How do you grip a protein surface that mixes negative charge with greasy rings? Carboxylates are comfortable in water and need good partners if they are to give it up, while aromatic side chains are happier covered. A binder has to serve both within a small space. Our target is ComG operon protein 7 from Piscibacillus halophilus, or possibly one domain of it, and our binder is an antibody Fv. Every structure and outcome here is computed, so the verdicts on binding reflect predicted interface quality, with no experiment behind them.

Here is the target: MLIVSTYVLMVWHTENEHLEHIQLNNQQQTIQNLIETSLHEFYYSLDTLDIQYDEQSINFEYETGVATIYYSLNDEHTLKLKVTIQLSEEPNQIFEHHTHWNV

And here is the starting design: VH: QVQLQQWGAGLLKPSETLSLTCAVYGVSSSRYRDYWIRQPPGKGLEWIGEIRRNGRTYYNPSLKSRVTISVDTSKNQFSLKLSSVTAADTAVYYCARFIFDVSSGKLHQYIIWGQGTMVTVSS VL: DIQMTQSPSSLSASVGDRVTITCRASQSVYFFLNWYQQKPGKAPKLLIYAISNLASGVPSRFSGSGSGTDFTLTISSLQPEDFATYYCQQEEIRTSTFGQGTKLEIK

Predicted starting complex, target first:
């Protein structure tokens, strides 16, 4: 009886750890996809935006979260970028990505 | 479905101005850029320049002094002019629309090409 | 100006081979590198946009990777229809440049 109960608890615990690992990996993939998608969408939005030295921002809303891109000219040749991601399922947690583009 | 059709004179003498027009048919996303790209016979692709929705143009630095890209929004057309041509400007010229679109919650890039125009500059 | 240099200029491979084509930029490219396939007499076809995103209708045997100055197009298992010339293209905010091309011949 005890051996059977211990085995069942071990299998259940291992499955929970595996499920948590899968969920964390999916969250990280969702964040990376939102960063890449929003930066790509921002690139084409530049057709209608004026880039300035003062920091500006633009939001992109998706089913899985909201991406906000903060952008400013660092000099005449560099666009400084910060992307913040707010997941729909975890609205109190904000993820940041920093990059820059040549102009 | 978006389609591009291009036209213009295919035989020029040195010092003349190349003039090509590209017409866009169909309904597309509002997120696009219009490009001119050329390819000398047997050689690689060369970006000539682009025009964006806000009317801004960007040109290949090696061609910038001779190139003008313009748009006629009433006709849904954009055009290329390349002045002072030489034999080195002999190439197939393509217009293209680069479209950034959202479908079923995913972002997609598409390119629609014109049929190409062979331009020959005689010696 | 950013210059794009492709390597090799040409290669021959057999059906089923894994093929790798590289593209090197003269200065860093930070997002916008595309790959194209072109067959004789036809306009180029977009394969990969923004380094690693597969364009619609492109077979999954094509993939792109890289960062900084070094970028790679890979065909995991070469098919007879893949003989063509391949070009990389960088897009910056104000300029765009193509590589000189890589001709792939099927043995």
């Amino acid at each position: 009886m005890l051996i059977v109960s211990t085995y069942v608890l071990m299998v259940w615990h291992t499955e929970n750890e595996h499920l948590e690992h899968i969920q964390l990996n999916n969250q990280q993939q969702t964040i990376q996809n939102l960063i890449e998608t929003s930066l790509h969408e921002f690139y084409y939005s530049l057709d209608t935006l004026d880039i300035q030295y003062d920091e500006q921002s633009i939001n992109f809303e998706y089913e899985t979260g909201v991406a906000t891109i903060y952008y400013s000219l660092n000099d005449e040749h560099t666009l400084k970028l910060k992307v913040t991601i707010q997941l729909s399922e975890e609205p109190n947690q904000i993820f940041e990505h920093h990059t820059h583009w040549n102009v | 479905q978006v389609q591009l059709q291009q036209w213009g004179a295919g035989l020029l003498k040195p010092s003349e101005t190349l003039s090509l027009t590209c017409a866009v048919y169909g309904v597309s996303s509002s997120r696009y850029r219009d490009y001119w790209i050329r390819q000398p016979p047997g050689k690689g692709l060369e970006w000539i320049g682009e025009i964006r929705r806000n009317g801004r143009t960007y040109y290949n630095p090696s061609l910038k002094s001779r190139v003008t890209i313009s748009v006629d929004t009433s006709k849904n057309q954009f055009s290329l002019k390349l002045s002072s041509v030489t034999a080195a400007d002999t190439a197939v010229y393509y217009c293209a629309r680069f479209i950034f679109d959202v479908s079923s919650g995913k972002l997609h890039q598409y390119i629609i090409w014109g049929q190409g125009t062979m331009v020959t500059v005689s010696s | 100006d950013i210059q794009m240099t492709q390597s090799p200029s040409s290669l021959s491979a057999s059906v089923g081979d894994r093929v790798t084509i590289t593209c090197r930029a003269s200065q860093s490219v930070y997002f916008f590198l595309n790959w194209y396939q072109q067959k004789p007499g036809k306009a180029p076809k977009l394969l990969i946009y923004a380094i690693s995103n597969l364009a619609s209708g492109v077979p999954s045997r094509f993939s792109g990777s890289g960062s900084g100055t070094d970028f790679t197009l890979t065909i995991s298992s070469l098919q007879p229809e893949d003989f063509a010339t391949y070009y990389c293209q960088q897009e910056e905010i104000r300029t765009s440049t193509f590589g000189q091309g890589t001709k792939l011949e099927i043995k």

H: and L: mark the antibody's heavy and light chains, each numbered sequentially, and residues without a prefix belong to the target. At the outset, the heavy chain faces a helix carrying E41, Y43, Y44 and D47, while the light chain reaches from that helix to the strand holding W101. Each step edits the baseline, meaning the best design so far.

We begin with H:R52I in CDR-H2. Versus the baseline, this variant is probably the weaker binder. The arginine lies against D47 and forms a salt bridge with it; with isoleucine, the complex cannot be modelled reliably. A branched hydrocarbon has nothing to offer a carboxylate, which may be the trouble.

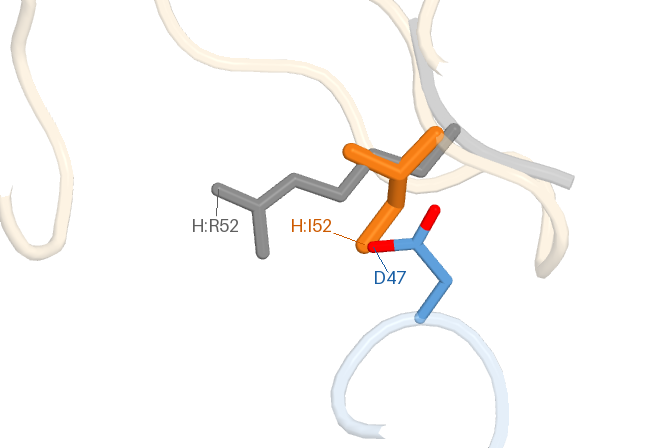
H:R52I is laid onto the earlier pose beside D47, with the old side chain gray, the new one orange and target residues blue. Here and below, any dashes link polar atoms that lie close in one sampled model; the description keeps to bonds found in a majority of the models.

When H:F98L, L:Y30N, L:F32L and L:Y49R are introduced together, predicted binding holds steady. H:L98 settles against Y44, and L:R49 exchanges packing on H40 for a hydrogen bond to Y44. L:N30 lets go of H100 but bonds to the N102 backbone, while L:L32 keeps Y43 and loses W101. Gains and losses seem to cancel, and the baseline stays.

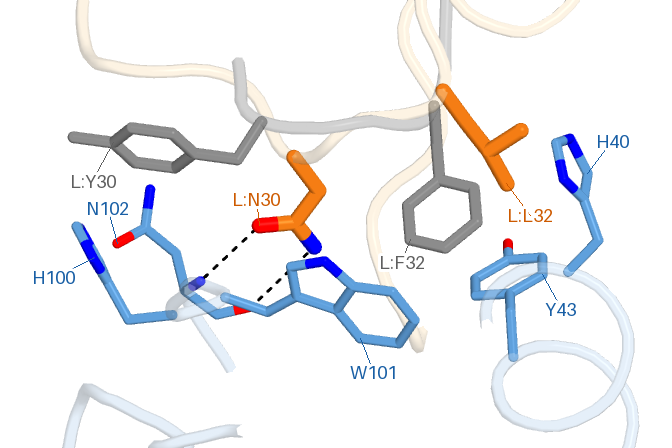
L:Y30N and L:F32L are shown with H40, Y43, H100, W101 and N102.

So here's the deal with H:F100L, H:Q109E and L:F31I: the variant is expected to bind about the same. In CDR-H3, leucine covers H40, E41 and Y44 as phenylalanine does, suggesting that a ring is optional there. H:E109 keeps the hydrogen bond to Y44 and adds H40, but L:I31 gives up L39 and H40, retaining W101. We carry none of this forward.

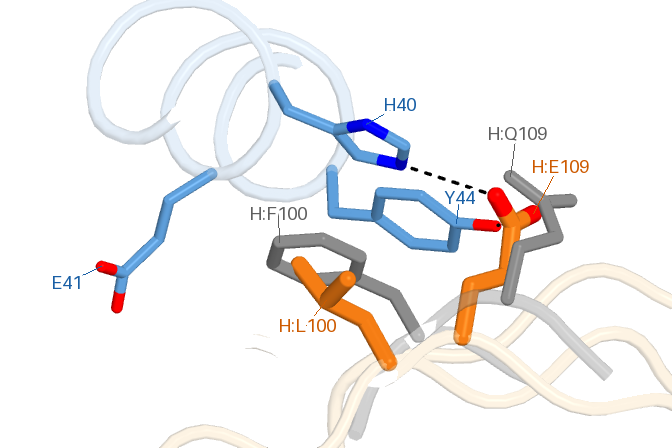
H:F100L and H:Q109E are shown with H40, E41 and Y44.

Next is H:K106E, in CDR-H3. Basically, it pushes predicted binding upward, and becomes part of the baseline. Neither lysine nor glutamate makes a lasting contact with the target here, so the contacts don't explain the gain.

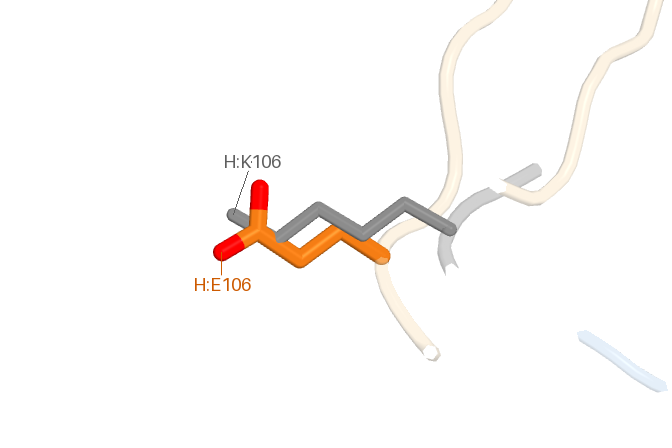
H:K106E is shown with no target residue near enough to draw.

Now take H:R33L, H:Q109R and L:F32Y. Versus the baseline, this is probably a far weaker binder, and no trustworthy pose emerges. H:R33, in CDR-H1, normally hydrogen-bonds to Y43, rests on Y43 and Y44, and pairs with D47. Leucine cannot do that polar work, but the other edits also alter residues touching those tyrosines, so we cannot assign blame.

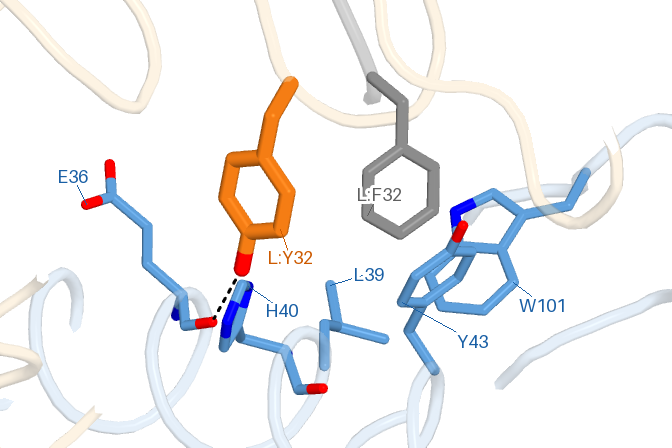
L:F32Y is shown with E36, L39, H40, Y43 and W101.

When H:R52Y, L:F31I and L:N53F go in, predicted binding declines sharply, again without a dependable pose. The edits remove the charge that H:R52 offers D47, the ring covering L39, H40 and W101, and the amide that bonds to E36. Since L:F31I was part of a neutral combination earlier, I would suspect the lost partners for the acids first.

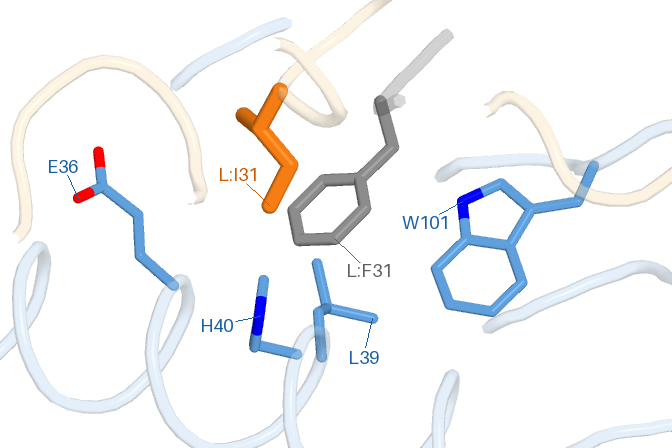
L:F31I is shown with E36, L39, H40 and W101.

Here's the deal with H:R31K, H:G105D, H:E106K and L:E92L: together they are predicted to bind better, and all enter the baseline. H:G105 only grazes N33, whereas aspartate nestles against L34, Y62 and E63. Its backbone bonds to N33 and T37, and it bonds to T64 and the backbone of E63 and T64, despite the like charge on E63.

Meanwhile, H:K31 keeps the E41 salt bridge, the restored H:K106 bonds to N33, and L:L92 loosens its hold on N102. The new loop contact is a tempting explanation, though this step doesn't isolate it.

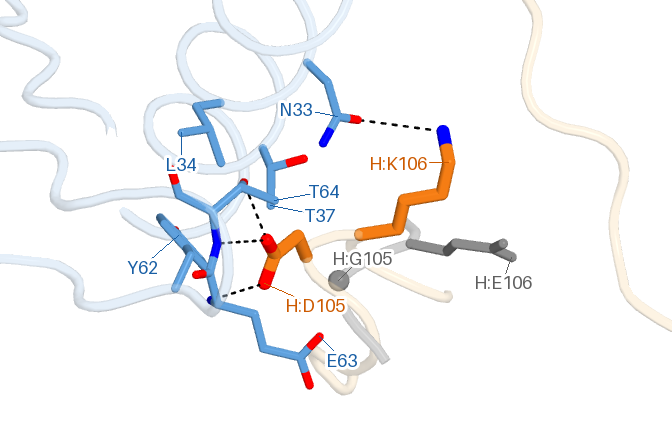
H:G105D and H:E106K are shown with N33, L34, T37, Y62, E63 and T64.

Then come H:F98G, H:D105V, H:L107I and L:I93L, which basically push predicted binding downward. H:V105 lacks the aspartate's hydrogen bonds and merely brushes T37 and E63. H:G98 and H:I107 both lose Y44, and L:L93 trades W101 for L46. Losing the loop contact and uncovering aromatic surface could both contribute.

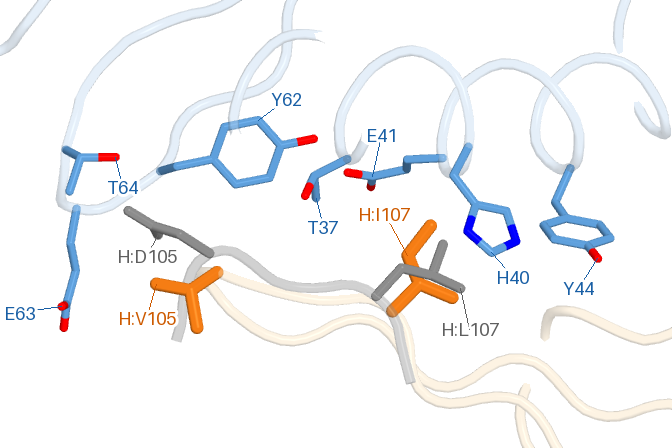
H:D105V and H:L107I are shown with T37, H40, E41, Y44, Y62, E63 and T64.

Versus the baseline, the variant with H:K31R, H:F98D, H:K106T and L:F32G is probably much weaker. H:R31 turns from E41 to S45, H:D98 leaves Y44, and H:T106 leaves N33. Glycine at L:32 has no side chain to cover Y43 and W101. Stripping rings away from the target's aromatics is a plausible cost, although the edits cannot be separated.

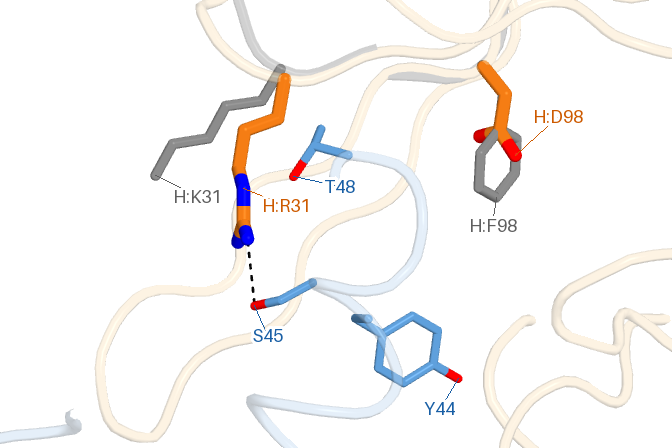
H:K31R and H:F98D are shown with Y44, S45 and T48, with the old binder laid onto the new pose.

When H:R56K, H:L107P and L:F31L are introduced, predicted binding falls steeply. H:K56 drops the salt bridge to D50, and L:L31 shifts off L39 and W101 toward E36. Proline at H:107 abandons H40, E41 and Y44, and because it restricts the backbone, it may also reshape CDR-H3.

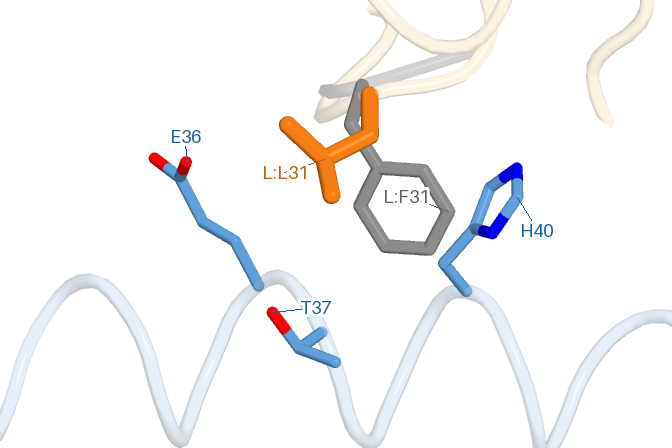
L:F31L is shown with E36, T37 and H40, with the old binder laid onto the new pose.

So here's the deal with H:D105W on its own: it is predicted to bind far worse. Tryptophan leans on N33 and Y62 and keeps a backbone bond to T37, but the hydrogen bonds to E63 and T64 disappear. This time the position is isolated. The target's loop apparently prefers a compact hydrogen-bond acceptor to hydrophobic bulk, which also fits the valine result.

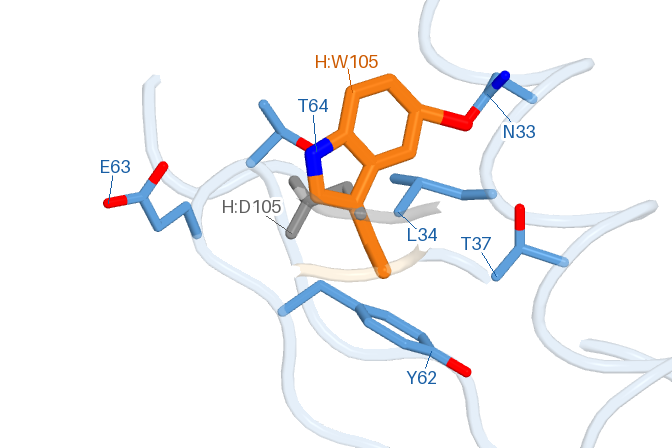
H:D105W is shown with N33, L34, T37, Y62, E63 and T64.

Basically, H:R52V pushes predicted binding downward. Valine still touches D47 but cannot form the salt bridge, and H:R33 loses its side-chain hold on Y43. H:Y58 picks up a hydrogen bond to D47, which seems insufficient compensation.

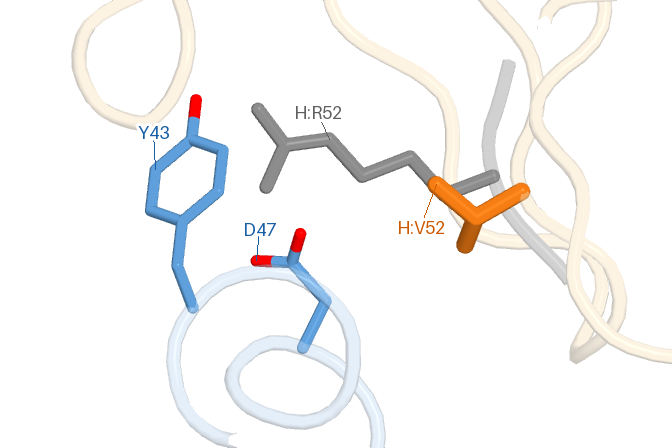
H:R52V is shown with Y43 and D47.

Consider H:R33S, H:N54D and L:L92Y. Versus the baseline, this is probably the weaker binder. The short serine loses Y43, Y44 and D47, while H:D54 withdraws from D47, as like charges might, and just skims T48. In CDR-L3, L:Y92 gains W101 and the N102 backbone, but the pose shifts, so individual effects are hard to read.

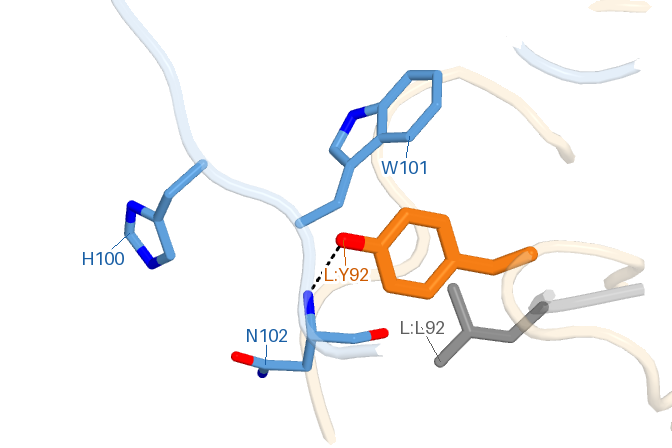
L:L92Y is shown with H100, W101 and N102.

When H:R52N, H:N54Y and L:F31H are introduced, predicted binding declines. H:N52 offers D47 a neutral hydrogen bond in place of a salt bridge, H:Y54 moves to T48, and L:H31 retains only a faint touch on H40. H:R56 switches from D50 to D47, so that acid still has a positive partner, yet the combination falls short.

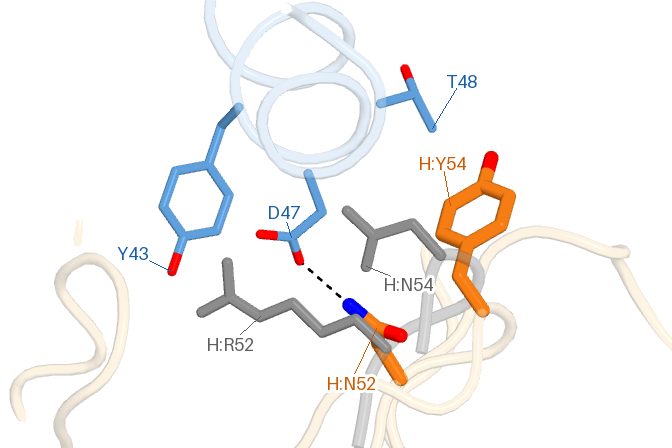
H:N54Y and H:R52N are shown with Y43, D47 and T48.

And here's the deal with H:R52K: it is expected to bind worse. Lysine preserves both the packing and the salt bridge at D47, but nearby H:R33 and H:R56 lose their salt bridges to D47 and D50. Charge alone seems insufficient at this position; perhaps arginine's broad, flat tip helps organize its surroundings.

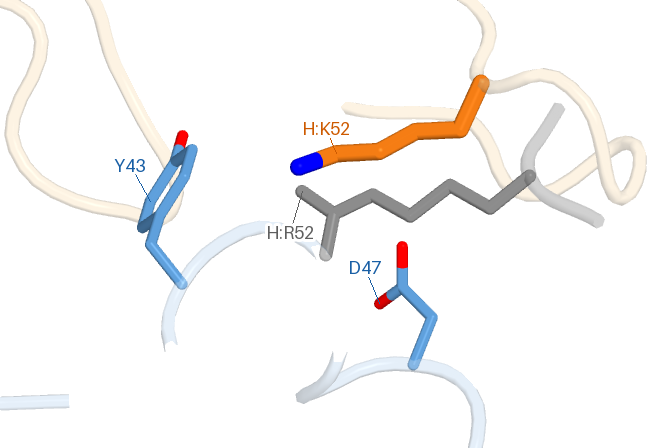
H:R52K is shown with Y43 and D47.

Basically, H:F100D, L:F31I, L:F32Y and L:R94L push predicted binding a long way down, leaving no credible pose. The original residues cover Y44, the patch around L39 and W101, and V103. Where leucine seemed tolerable at H:100, aspartate brings negative charge to an acidic helix. That is one possible cause among several.

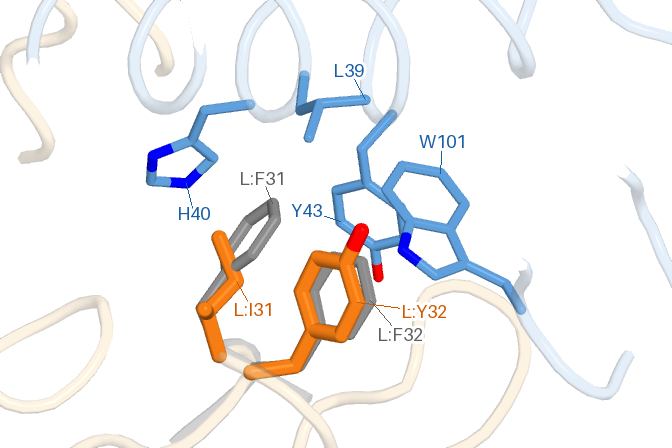
L:F31I and L:F32Y are laid onto the earlier pose beside L39, H40, Y43 and W101.

Now take H:R56K, L:Y30D and L:N53R. Versus the baseline, this is probably the stronger binder, and we keep all three edits. In CDR-L2, L:R53 reaches a salt bridge with E36 and a hydrogen bond with N33, where asparagine had no stable contact. In CDR-L1, L:D30 gives up H100 and N102 but bonds to T99 and W101.

H:K56 exchanges the D50 salt bridge for a bond to the D47 backbone, and H:R33 loses its pairing with D47. Those salt bridges therefore look dispensable in this setting, though we cannot say which edit drives the gain.

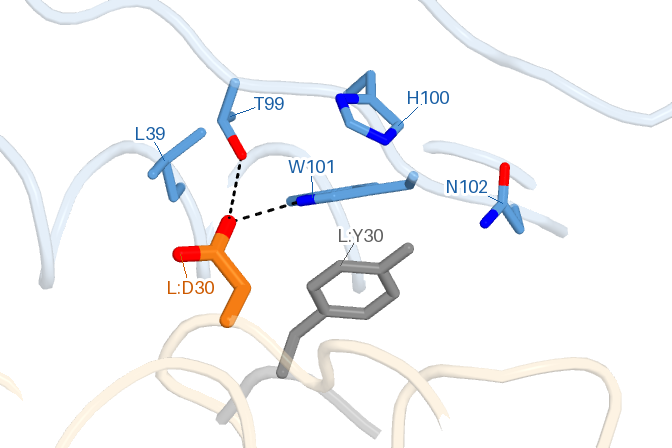
L:Y30D is shown with L39, T99, H100, W101 and N102.

When H:K106E, H:Q109I and L:E91Y are introduced, predicted binding improves, and they join the baseline. L:Y91, in CDR-L3, keeps the glutamate's backbone bond to Y43, adds packing on H40 and Y43, and hydrogen-bonds to H40. A ring with a hydroxyl suits that partly polar, aromatic surface. The heavy-chain edits make only glancing contacts, but H:K106E helped alone earlier, so the tyrosine cannot claim sole credit.

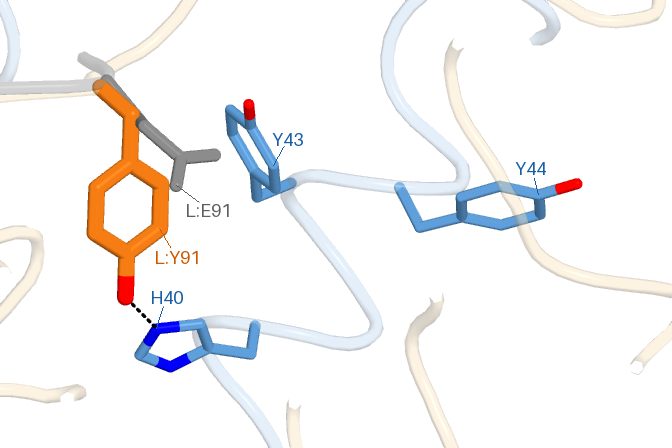
L:E91Y is shown with H40, Y43 and Y44.

That gives us the best design overall, predicted to bind far better than the start, with a confidently modelled interface. It carries H:R31K, H:R56K, H:G105D, H:K106E, H:Q109I, L:Y30D, L:N53R, L:E91Y and L:E92L.

Here is its sequence: VH: QVQLQQWGAGLLKPSETLSLTCAVYGVSSSKYRDYWIRQPPGKGLEWIGEIRRNGKTYYNPSLKSRVTISVDTSKNQFSLKLSSVTAADTAVYYCARFIFDVSSDELHIYIIWGQGTMVTVSS VL: DIQMTQSPSSLSASVGDRVTITCRASQSVDFFLNWYQQKPGKAPKLLIYAISRLASGVPSRFSGSGSGTDFTLTISSLQPEDFATYYCQQYLIRTSTFGQGTKLEIK

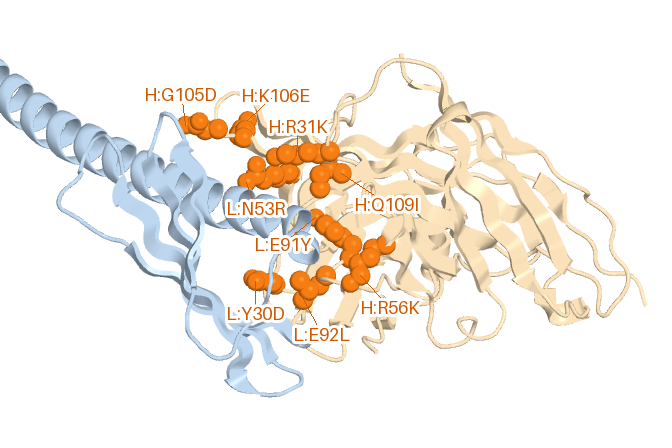
The whole final complex is shown with the target pale blue, the binder pale orange and side chains that differ from the start as orange spheres.

So what does this target want? The predictions favor positive partners along its acidic helix: H:R52 at D47, H:K31 at E41 and L:R53 at E36. They also favor a compact acceptor, H:D105, against the E63–T64 loop. H:R52 and H:D105 have the firmest support, because replacing either alone lowers predicted binding. H:E106 also helps on its own, for reasons the contacts leave open.

Between these polar anchors, the favored design covers L39, H40, Y43, Y44 and W101 with hydrophobic side chains, including H:F100, H:L107, L:F31, L:F32, L:Y91 and L:I93. H:R33 bonds to Y43, and L:D30 bonds to the strand at T99 and W101. These preferences rest on grouped edits and modelled contacts, so hold them more loosely.

The predictions argue most clearly against replacing H:R52, even with lysine, and against hydrophobic residues at H:105. More tentatively, they advise against shortening H:R33 or putting glycine, proline or aspartate where the binder covers the helix's aromatic rings.